Client: I want to understand what makes a small binder better against the bacterial CRISPR-associated endoribonuclease Cas2. What are the two starting sequences?

Consultant: The target, Cas2, reads: MLLISYDISDTKLRTRFAKFLKKFGERLQYSVFEIRNSERVLINIETQIKQYFEKKFSQNDSIIIFHMSAHCKITRYGFAKNQETDLLIL
The starting minibinder, 91 residues long, reads: SKSMDLSDLSPEDRRAVLRQIYLIALGIEPGTPPETRRRAKKRFKKMVADDMSPEEMAEVEEVLAEMSDEEDGYSEEDMRIFRKFLARAAQ

The predicted pose of the binder on its target:
């Protein structure tokens, strides 16, 4: 399973990202999706993040991918925050 | 983009980060009824089982058991450790 958490300030961009993720999985929370752990699906998602979504980020926007494997690898796109984030929804 | 692996953490910090990640994956809020929390844990276990060995699933069960049904696994200390871990990776 992949868990994708995002904090995207622009409403249009955020809505577009949610609609994109809906093709591959289910919303768990306002800004959190569960996605099947498939190499092909992951490549597709990361390609779209790098080529489209990340290029349109505001200063504090981010996407975090949790690879729910034995080692629980974490991949972050965008900007790190030292303050409260959308992760407080958790 | 930056990738981070939990294997670089101490055993205690790794477990704290896992509890926070599992809390995210359960998708439940504080005050959620106990029956709803049990169903969320059961659903989560089914979803990850396809990607895990029996040994890996034993760790999943241990982490879930560490999470209280009353406060649903919320911990200020675990959250502090998790945020520091994410911030370090973003240097």
């Amino acid at each position: 399973m992949l868990l994708i958490s995002y904090d995207i300030s622009d409403t249009k961009l955020r809505t577009r990202f949610a609609k994109f993720l809906k093709k591959f999985g289910e919303r768990l929370q306002y800004s959190v999706f569960e996605i099947r752990n498939s190499e092909r699906v992951l490549i597709n998602i990361e390609t779209q993040i790098k080529q489209y979504f990340e290029k349109k980020f505001s200063q504090n926007d981010s996407i975090i991918i949790f690879h729910m494997s034995a080692h629980c690898k974490i991949t972050r796109y965008g900007f790190a925050k030292n303050q409260e984030t959308d992760l407080l929804i958790l | 983009s930056k990738s981070m692996d939990l294997s670089d953490l101490s055993p205690e910090d790794r477990r704290a980060v896992l509890r926070q990640i599992y809390l995210i994956a359960l998708g439940i809020e504080p005050g959620t009824p106990p029956e709803t929390r049990r169903r969320a844990k059961k659903r989560f276990k089914k979803m990850v089982a396809d990607d895990m060995s029996p040994e890996e699933m034993a760790e999943v069960e241990e982490v879930l058991a560490e999470m209280s049904d009353e406060e649903d696994g919320y911990s200020e200390e675990d959250m502090r450790i998790f945020r520091k871990f994410l911030a370090r990776a973003a240097q």
Structures and outcomes alike are computed; no laboratory affinity measurement supports any of them.

Client: Where does the binder sit?

Consultant: In the model, the binder's first strand pairs with the target strand around I74 and R76, through the backbones of K2 and M4. Its helices cover a greasy patch including target M1, F66 and M68, and its tail lies near target A80. Each candidate is compared with the incumbent, the best design so far, and replaces it only if predicted to bind better.

Client: The first candidate has E to G at position 29, K to E at 42, M to Q at 79 and F to I at 85. Does this set weaken binding?

Consultant: No, it is predicted to strengthen it, so all four edits carry forward. Binder residues 29 and 42 touch nothing steadily before or after. On helix 4, M79 only grazes target L88 and Q79 loses even that, while I85 gives up F85's packing on I74. Elsewhere, binder L6 gains a backbone pairing with C72 and packing on I74. The contacts don't show which edit helps.

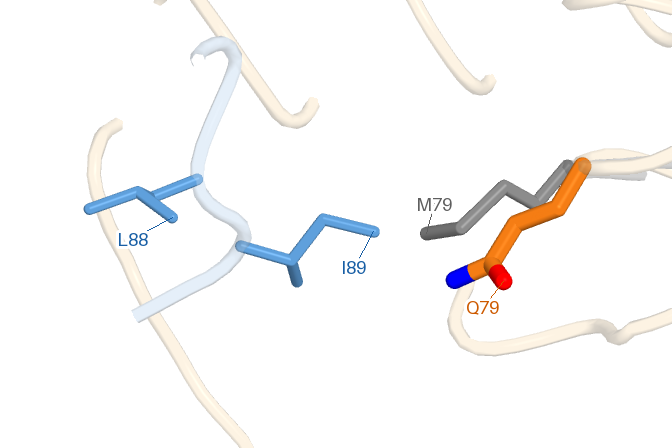
M to Q at position 79, near target L88 and I89, with the old side chain gray, the new one orange and the target's residues blue. These views use one predicted model apiece and draw its polar contacts as dashes; the description keeps to bonds found in a majority of the models.

Client: Next, D to T at position 51 and A to Y at 89. Would this variant be preferred over the incumbent for engaging Cas2?

Consultant: No, the incumbent is predicted to bind far better. On helix 2, D51's side chain hydrogen-bonds to the backbone of target M1; on helix 4, A89 just grazes I74 and R76. The variant yields no trustworthy placement, so neither new contact can be read. Losing the aspartate's charge and adding a bulky tyrosine are both plausible causes.

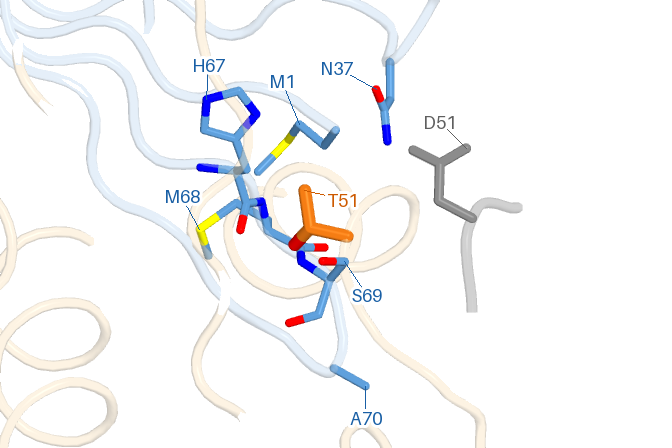
D to T at position 51, near target M1, N37, H67, M68, S69 and A70.

Client: Now Q to I at position 20, on helix 1. Which better describes it: a stronger binder than the incumbent, or a weaker one?

Consultant: A weaker one, by prediction. Neither side chain holds a steady target contact. Elsewhere, binder V48 gains packing on M68, while S3 loses K73, R14 loses its hydrogen bond to A70's backbone, and L18 loses C72. Those shifts don't clearly explain the result.

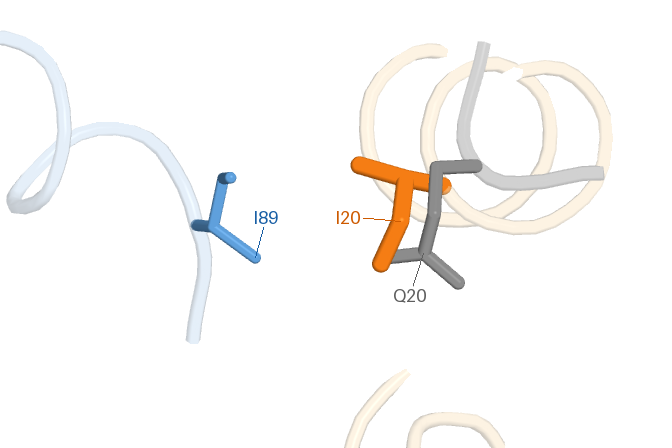
Q to I at position 20, near target I89.

Client: Does S to A at position 53, in the loop before helix 3, weaken binding?

Consultant: No, it is predicted to strengthen it, and A53 joins the incumbent. S53 has no steady contact; A53 lightly touches target A70, perhaps because a small nonpolar side chain suits that spot. Binder L6 now packs on K73, V48 on M68 and D51 on S69. The S3, R14 and L18 contacts lost with I20 are lost here too, so their loss alone can't explain that weaker result.

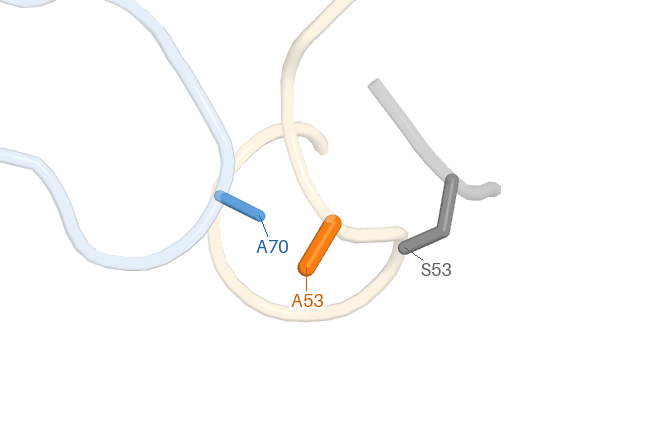
S to A at position 53, near target A70.

Client: On strand 1, take S to W at position 3 with M to A at 4. Would this variant be preferred over the incumbent?

Consultant: No, the incumbent is predicted to bind far better. S3 hydrogen-bonds to target T75; W3 instead packs on K73 and T75. A4 keeps M4's backbone pairing with I74. Binder R43 gains a salt bridge with E34, but L6 loses K73, V48 loses M68 and D51 loses S69. Tryptophan's bulk may disturb this edge, though the edits come as a pair.

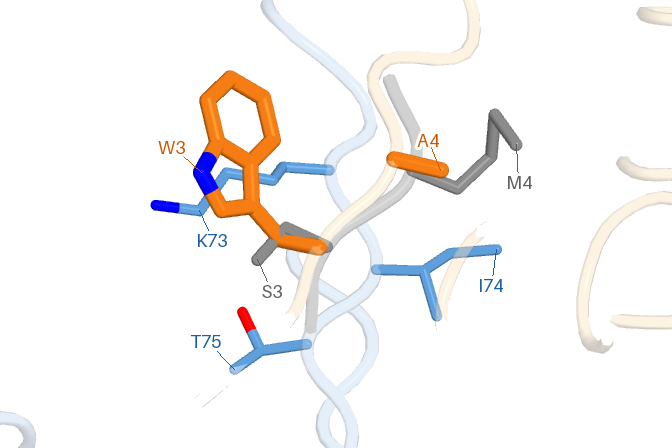
S to W at position 3 and M to A at 4, near target K73, I74 and T75.

Client: Consider E to S at position 62 and A to L at 89. Is this a stronger binder than the incumbent, or a weaker one?

Consultant: A stronger one, by prediction, and both edits carry forward. Residue 62, on helix 3, has no steady contact either way. A89 has none, whereas L89 packs on target I74 and R76. Nearby, binder A90 packs on F79 and A80, and Q91 hydrogen-bonds to E54. The added greasy surface at 89 is the likelier source of the gain, though the pair isn't separated.

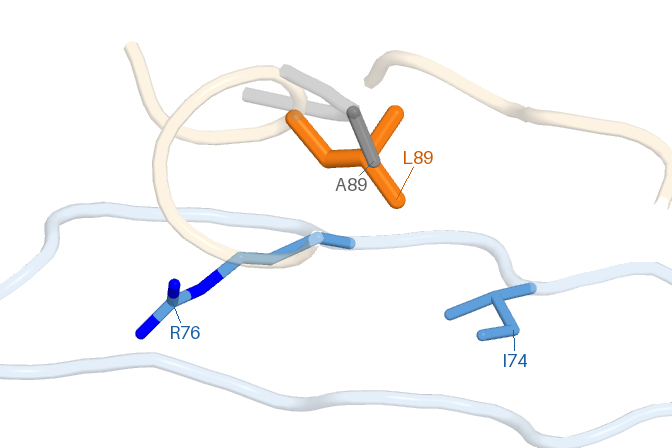
A to L at position 89, near target I74 and R76.

Client: Does combining S to L at position 3, D to V at 5, L to V at 6 and L to Q at 89 weaken binding?

Consultant: Yes, by a large predicted margin. It puts at risk S3's hydrogen bond to T75, D5's light touch on H71, C72 and K73, L6's backbone pairing with C72 and packing on C72, K73 and I74, and L89's packing on I74 and R76. The model can't place the variant reliably. Polar glutamine is a poor substitute for leucine's greasy contact, but no single edit can be blamed.

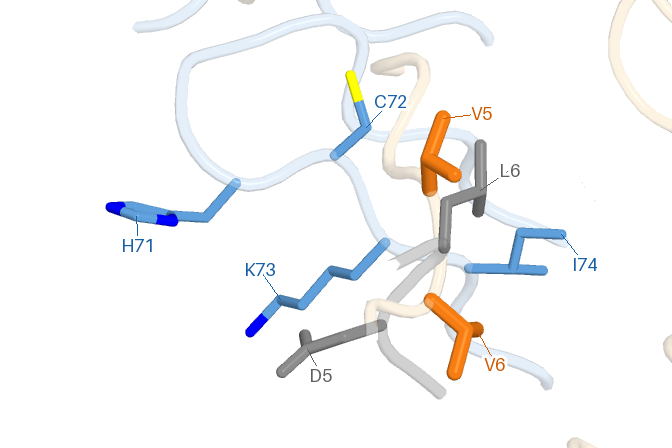
L to V at position 6 and D to V at 5, near target H71, C72, K73 and I74.

Client: Would R to H at position 83 with A to M at 90 be preferred over the incumbent?

Consultant: No, the incumbent is predicted to bind far better. Residue 83, on helix 4, shifts from grazing target Q83 to grazing E84. In the tail, A90 packs on R76, F79 and A80; M90 keeps R76 but trades the others for K81. Binder Q91 then loses its hydrogen bond to E54 and its backbone pairing with G78. Methionine's extra size may push the tail away.

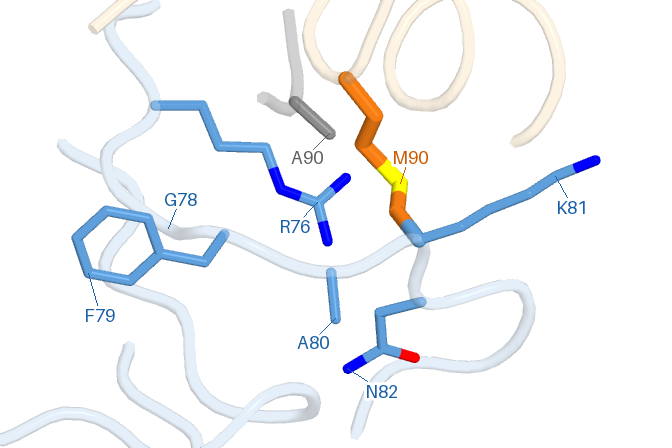
A to M at position 90, near target R76, G78, F79, A80, K81 and N82.

Client: A to R at position 25, on helix 1: a stronger binder than the incumbent, or a weaker one?

Consultant: A much weaker one, by prediction. A25's backbone hydrogen-bonds to target Q29. R25 instead packs on M1 and L3 and forms a salt bridge with E34. But M47 loses E34, D51 loses M1's backbone and Q91 loses E54. With only one edit, the cause is clear: a long charged side chain is a poor swap here, probably because it displaces its neighbors.

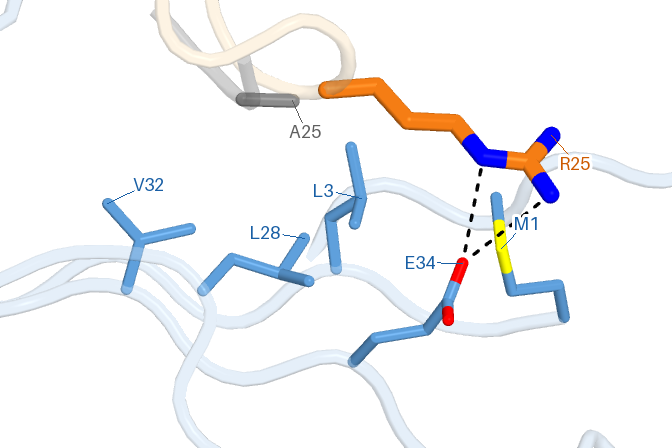
A to R at position 25, near target M1, L3, L28, V32 and E34.

Client: Does D to N at position 5 with E to R at 56 weaken binding?

Consultant: Yes, very strongly, according to the prediction. D5 only brushes H71, C72 and K73. E56, on helix 3, does more: it packs on target A70 and its side chain hydrogen-bonds to the backbone of H71 and C72. The variant has no dependable pose. Reversing the charge at 56 is the more likely harm, but the edits aren't separated.

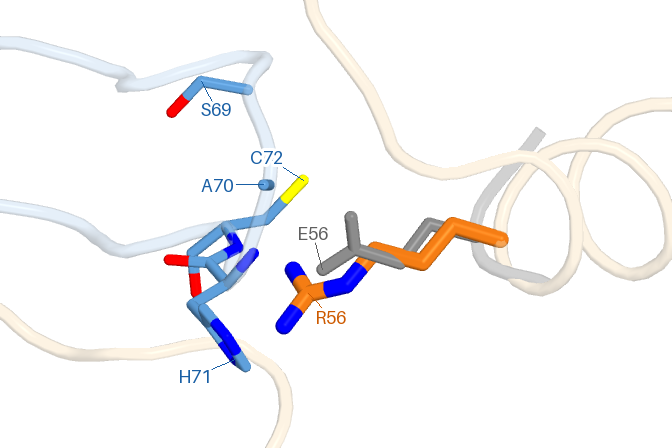
E to R at position 56, near target S69, A70, H71 and C72.

Client: Would D to N at position 51 with L to E at 86 be preferred over the incumbent?

Consultant: No, the incumbent is predicted to bind far better. D51 bonds to M1's backbone, packs on S69 and pairs backbone to backbone with A70. L86, on helix 4, packs on I64, and its backbone hydrogen-bonds to R76. No reliable model shows what replaces these. A charged glutamate beside greasy I64 is an obvious suspect, yet D51N may contribute.

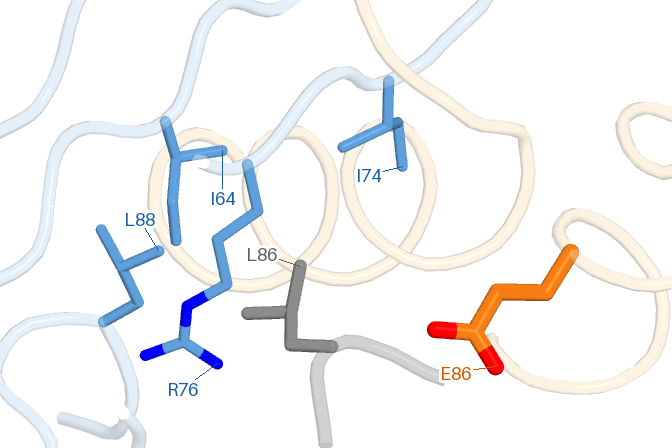
L to E at position 86, near target I64, I74, R76 and L88.

Client: Take V to S at position 17, Q to M at 20 and R to A at 83. Stronger than the incumbent, or weaker?

Consultant: Much weaker, by prediction. The originals only graze the target: V17 at I74, Q20 at L88 and R83 at Q83. All three touches vanish and the whole pose shifts. Binder A90 loses R76 and F79, and Q91 loses E54. The contacts don't reveal which edit starts the shift.

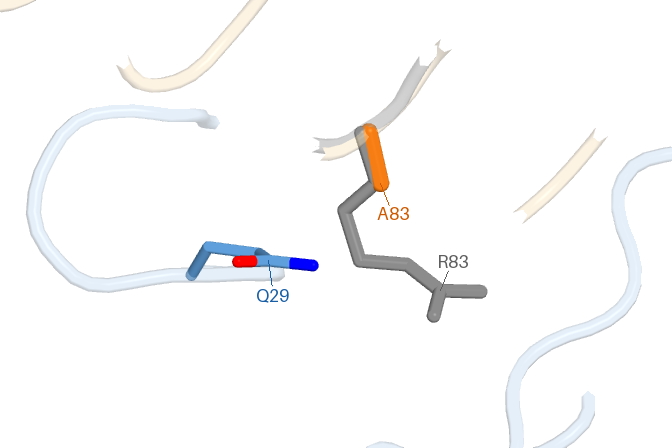
R to A at position 83, near target Q29.

Client: Does the set A to V at position 53, E to D at 56, Y to F at 74 and Q to M at 79 weaken binding?

Consultant: Yes, and the predicted loss is large. A53 grazes A70, Y74 grazes L90 from its loop, and Q79 has no steady contact. E56 is the main anchor, holding A70 and the backbone of H71 and C72. Aspartate keeps the charge but is shorter, so it may not reach. With four edits and no trustworthy pose, that stays a guess.

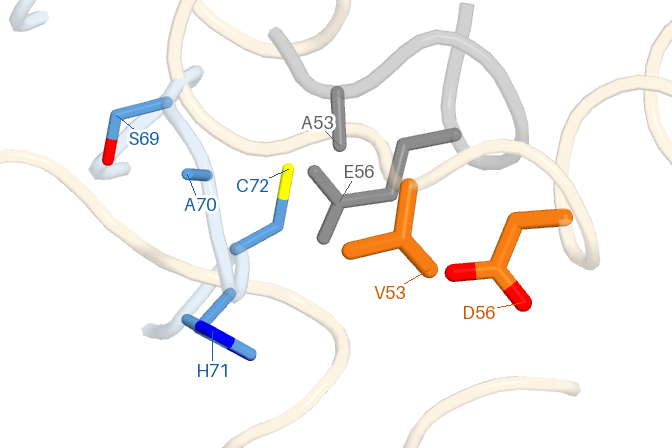
E to D at position 56 and A to V at 53, near target S69, A70, H71 and C72.

Client: Would S to H at position 3, I to D at 21, M to T at 52 and L to F at 89 be preferred over the incumbent?

Consultant: No, the incumbent is predicted to bind far better. S3 bonds to T75, I21 on helix 1 packs on F66 and M68, M52 packs on M68, S69 and C72, and L89 packs on I74 and R76. The variant can't be placed with confidence. Putting a charged aspartate against F66 and M68 probably hurts, but four edits change together.

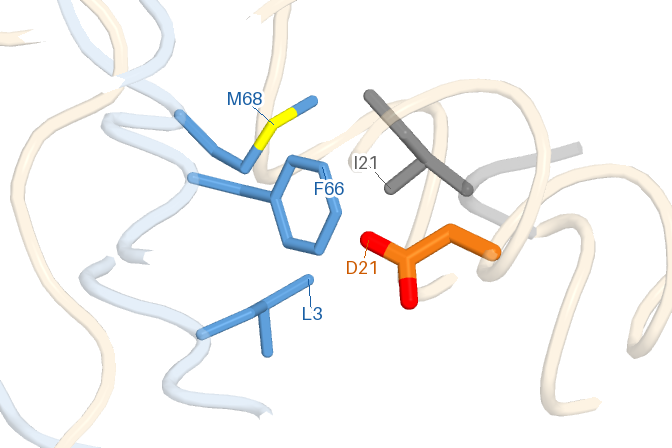
I to D at position 21, near target L3, F66 and M68.

Client: Next, I to T at position 24, F to L at 44, E to R at 56 and A to D at 87. A stronger binder than the incumbent, or a weaker one?

Consultant: A far weaker one, by prediction. I24 packs on L88, F44 brushes L3 and M68, and A87 brushes R76, while E56 holds A70 and the backbone of H71 and C72. None of this can be traced in the variant, which lacks a credible pose. Arginine at 56 again accompanies a large loss, again with other edits.

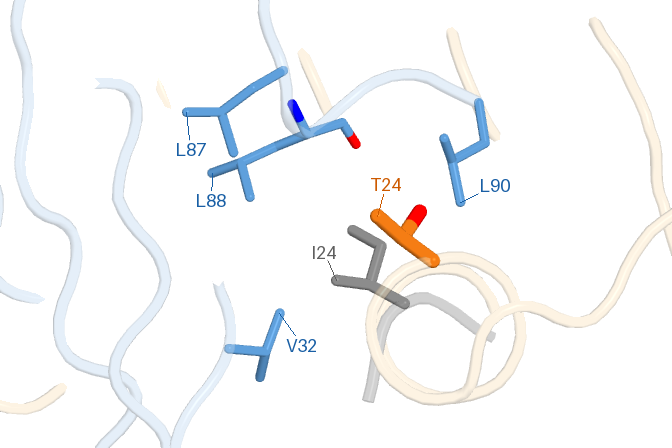
I to T at position 24, near target V32, L87, L88 and L90.

Client: Does combining S to K at position 3, Y to E at 74, Q to A at 79 and L to A at 89 weaken binding?

Consultant: Yes, by a wide predicted margin. S3's bond to T75 and L89's packing on I74 and R76 are the main contacts at stake; Y74 only grazes L90, and Q79 has no steady partner. The model settles on no convincing pose. Lysine at 3 would sit near target K73, where like charges repel, but the edits can't be told apart.

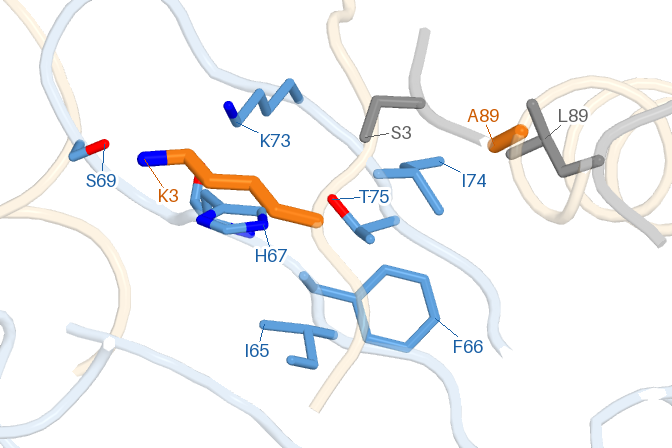
S to K at position 3 and L to A at 89, near target I65, F66, H67, S69, K73, I74 and T75.

Client: Would E to L at position 56 with F to R at 82 be preferred over the incumbent?

Consultant: No, the incumbent is predicted to bind far better. E56 makes its usual contacts with A70, H71 and C72, and F82, on helix 4, packs on F66 and L88. The variant has no dependable placement. Leucine can't replace the glutamate side chain's hydrogen bonds, and arginine brings charge to a greasy spot; either could be responsible.

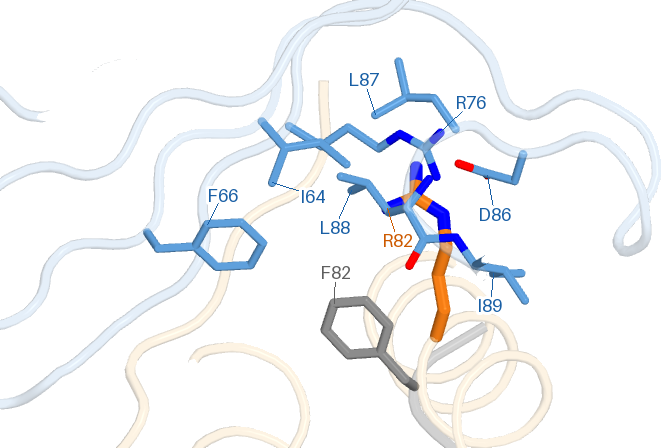
F to R at position 82, near target I64, F66, R76, D86, L87, L88 and I89.

Client: Consider D to Y at position 5, Y to V at 74 and R to A at 83. Stronger than the incumbent, or weaker?

Consultant: Stronger, by prediction, and all three edits carry forward. D5 merely brushes H71, C72 and K73, while Y5 packs on H71 and K73. V74 loses Y74's light touch on L90, and A83 trades a graze of Q83 for grazes of E84 and L87. Tyrosine's broad aromatic face probably helps, though the edits aren't isolated.

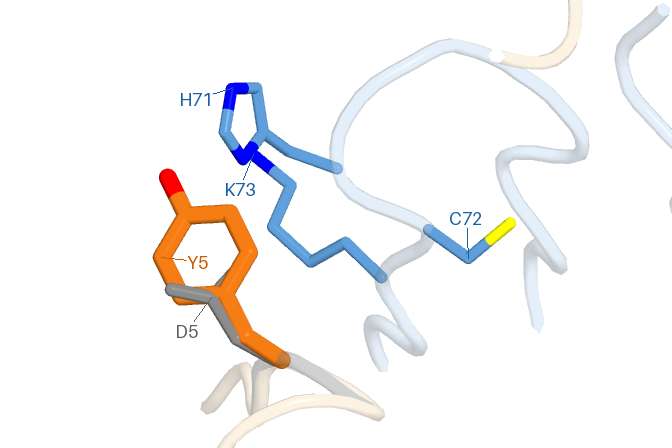
D to Y at position 5, near target H71, C72 and K73.

Client: Does S to D at position 3, with L to M at 18 and R to Y at 43, weaken binding?

Consultant: Yes, greatly, by prediction. S3 packs on K73 and hydrogen-bonds to T75; D3 packs on both but loses that bond. M18 drops L18's light touch on M68, and Y43 keeps only R43's graze of E34. Binder L6 also loses K73, M47 loses L28 and V48 loses M68. The lost T75 bond may matter, but three edits share the result.

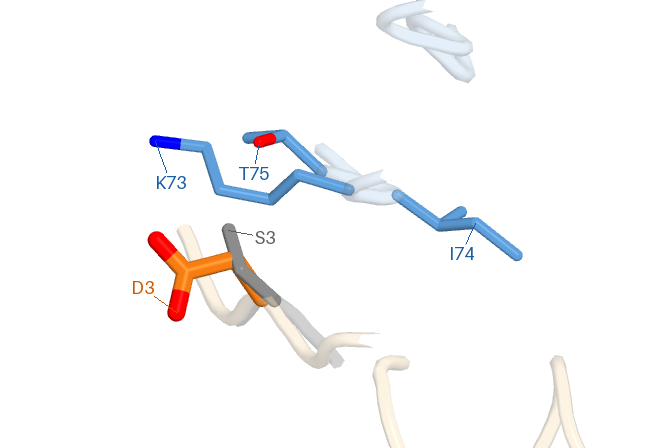
S to D at position 3, near target K73, I74 and T75.

Client: Which design ends up best?

Consultant: The incumbent carrying Y5, V74 and A83 is the overall best, and it is predicted to bind far better than the starting design. Its sequence reads: SKSMYLSDLSPEDRRAVLRQIYLIALGIGPGTPPETRRRAKERFKKMVADDMAPEEMAEVESVLAEMSDEEDGVSEEDQRIFAKILARLAQ

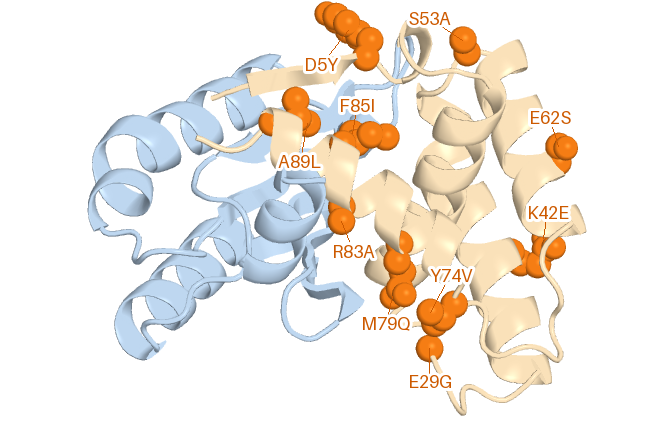
The whole final complex, with the target pale blue, the binder pale orange and the side chains that differ from the start shown as orange spheres.

Client: So what does this target want from a binder?

Consultant: The predictions favor a strand 1 that pairs with the target's edge from C72 to R76, with small, polar serine at 3, an aromatic at 5 and leucine at 6. Every replacement tried at 3 accompanies a large loss, though never alone. They also favor acids at 51 and 56, which reach the backbone of M1 and of H71 and C72; all substitutes there fare badly, always in company. Alanine at 53 is favored on its own evidence.

Greasy side chains suit 21, 82 and 86, facing F66, M68 and I64, and leucine suits 89, over I74 and R76. Small alanine seems best at 90, where the tail passes F79 and A80.

What to avoid is arginine at 25, a clear single-edit failure in the predictions, and isoleucine at 20, a milder one. Charge at 21, 82 or 86 also looks unwise, though those edits were never tried alone. And a new contact is no guarantee: R25 gains a salt bridge and is still predicted to bind far worse.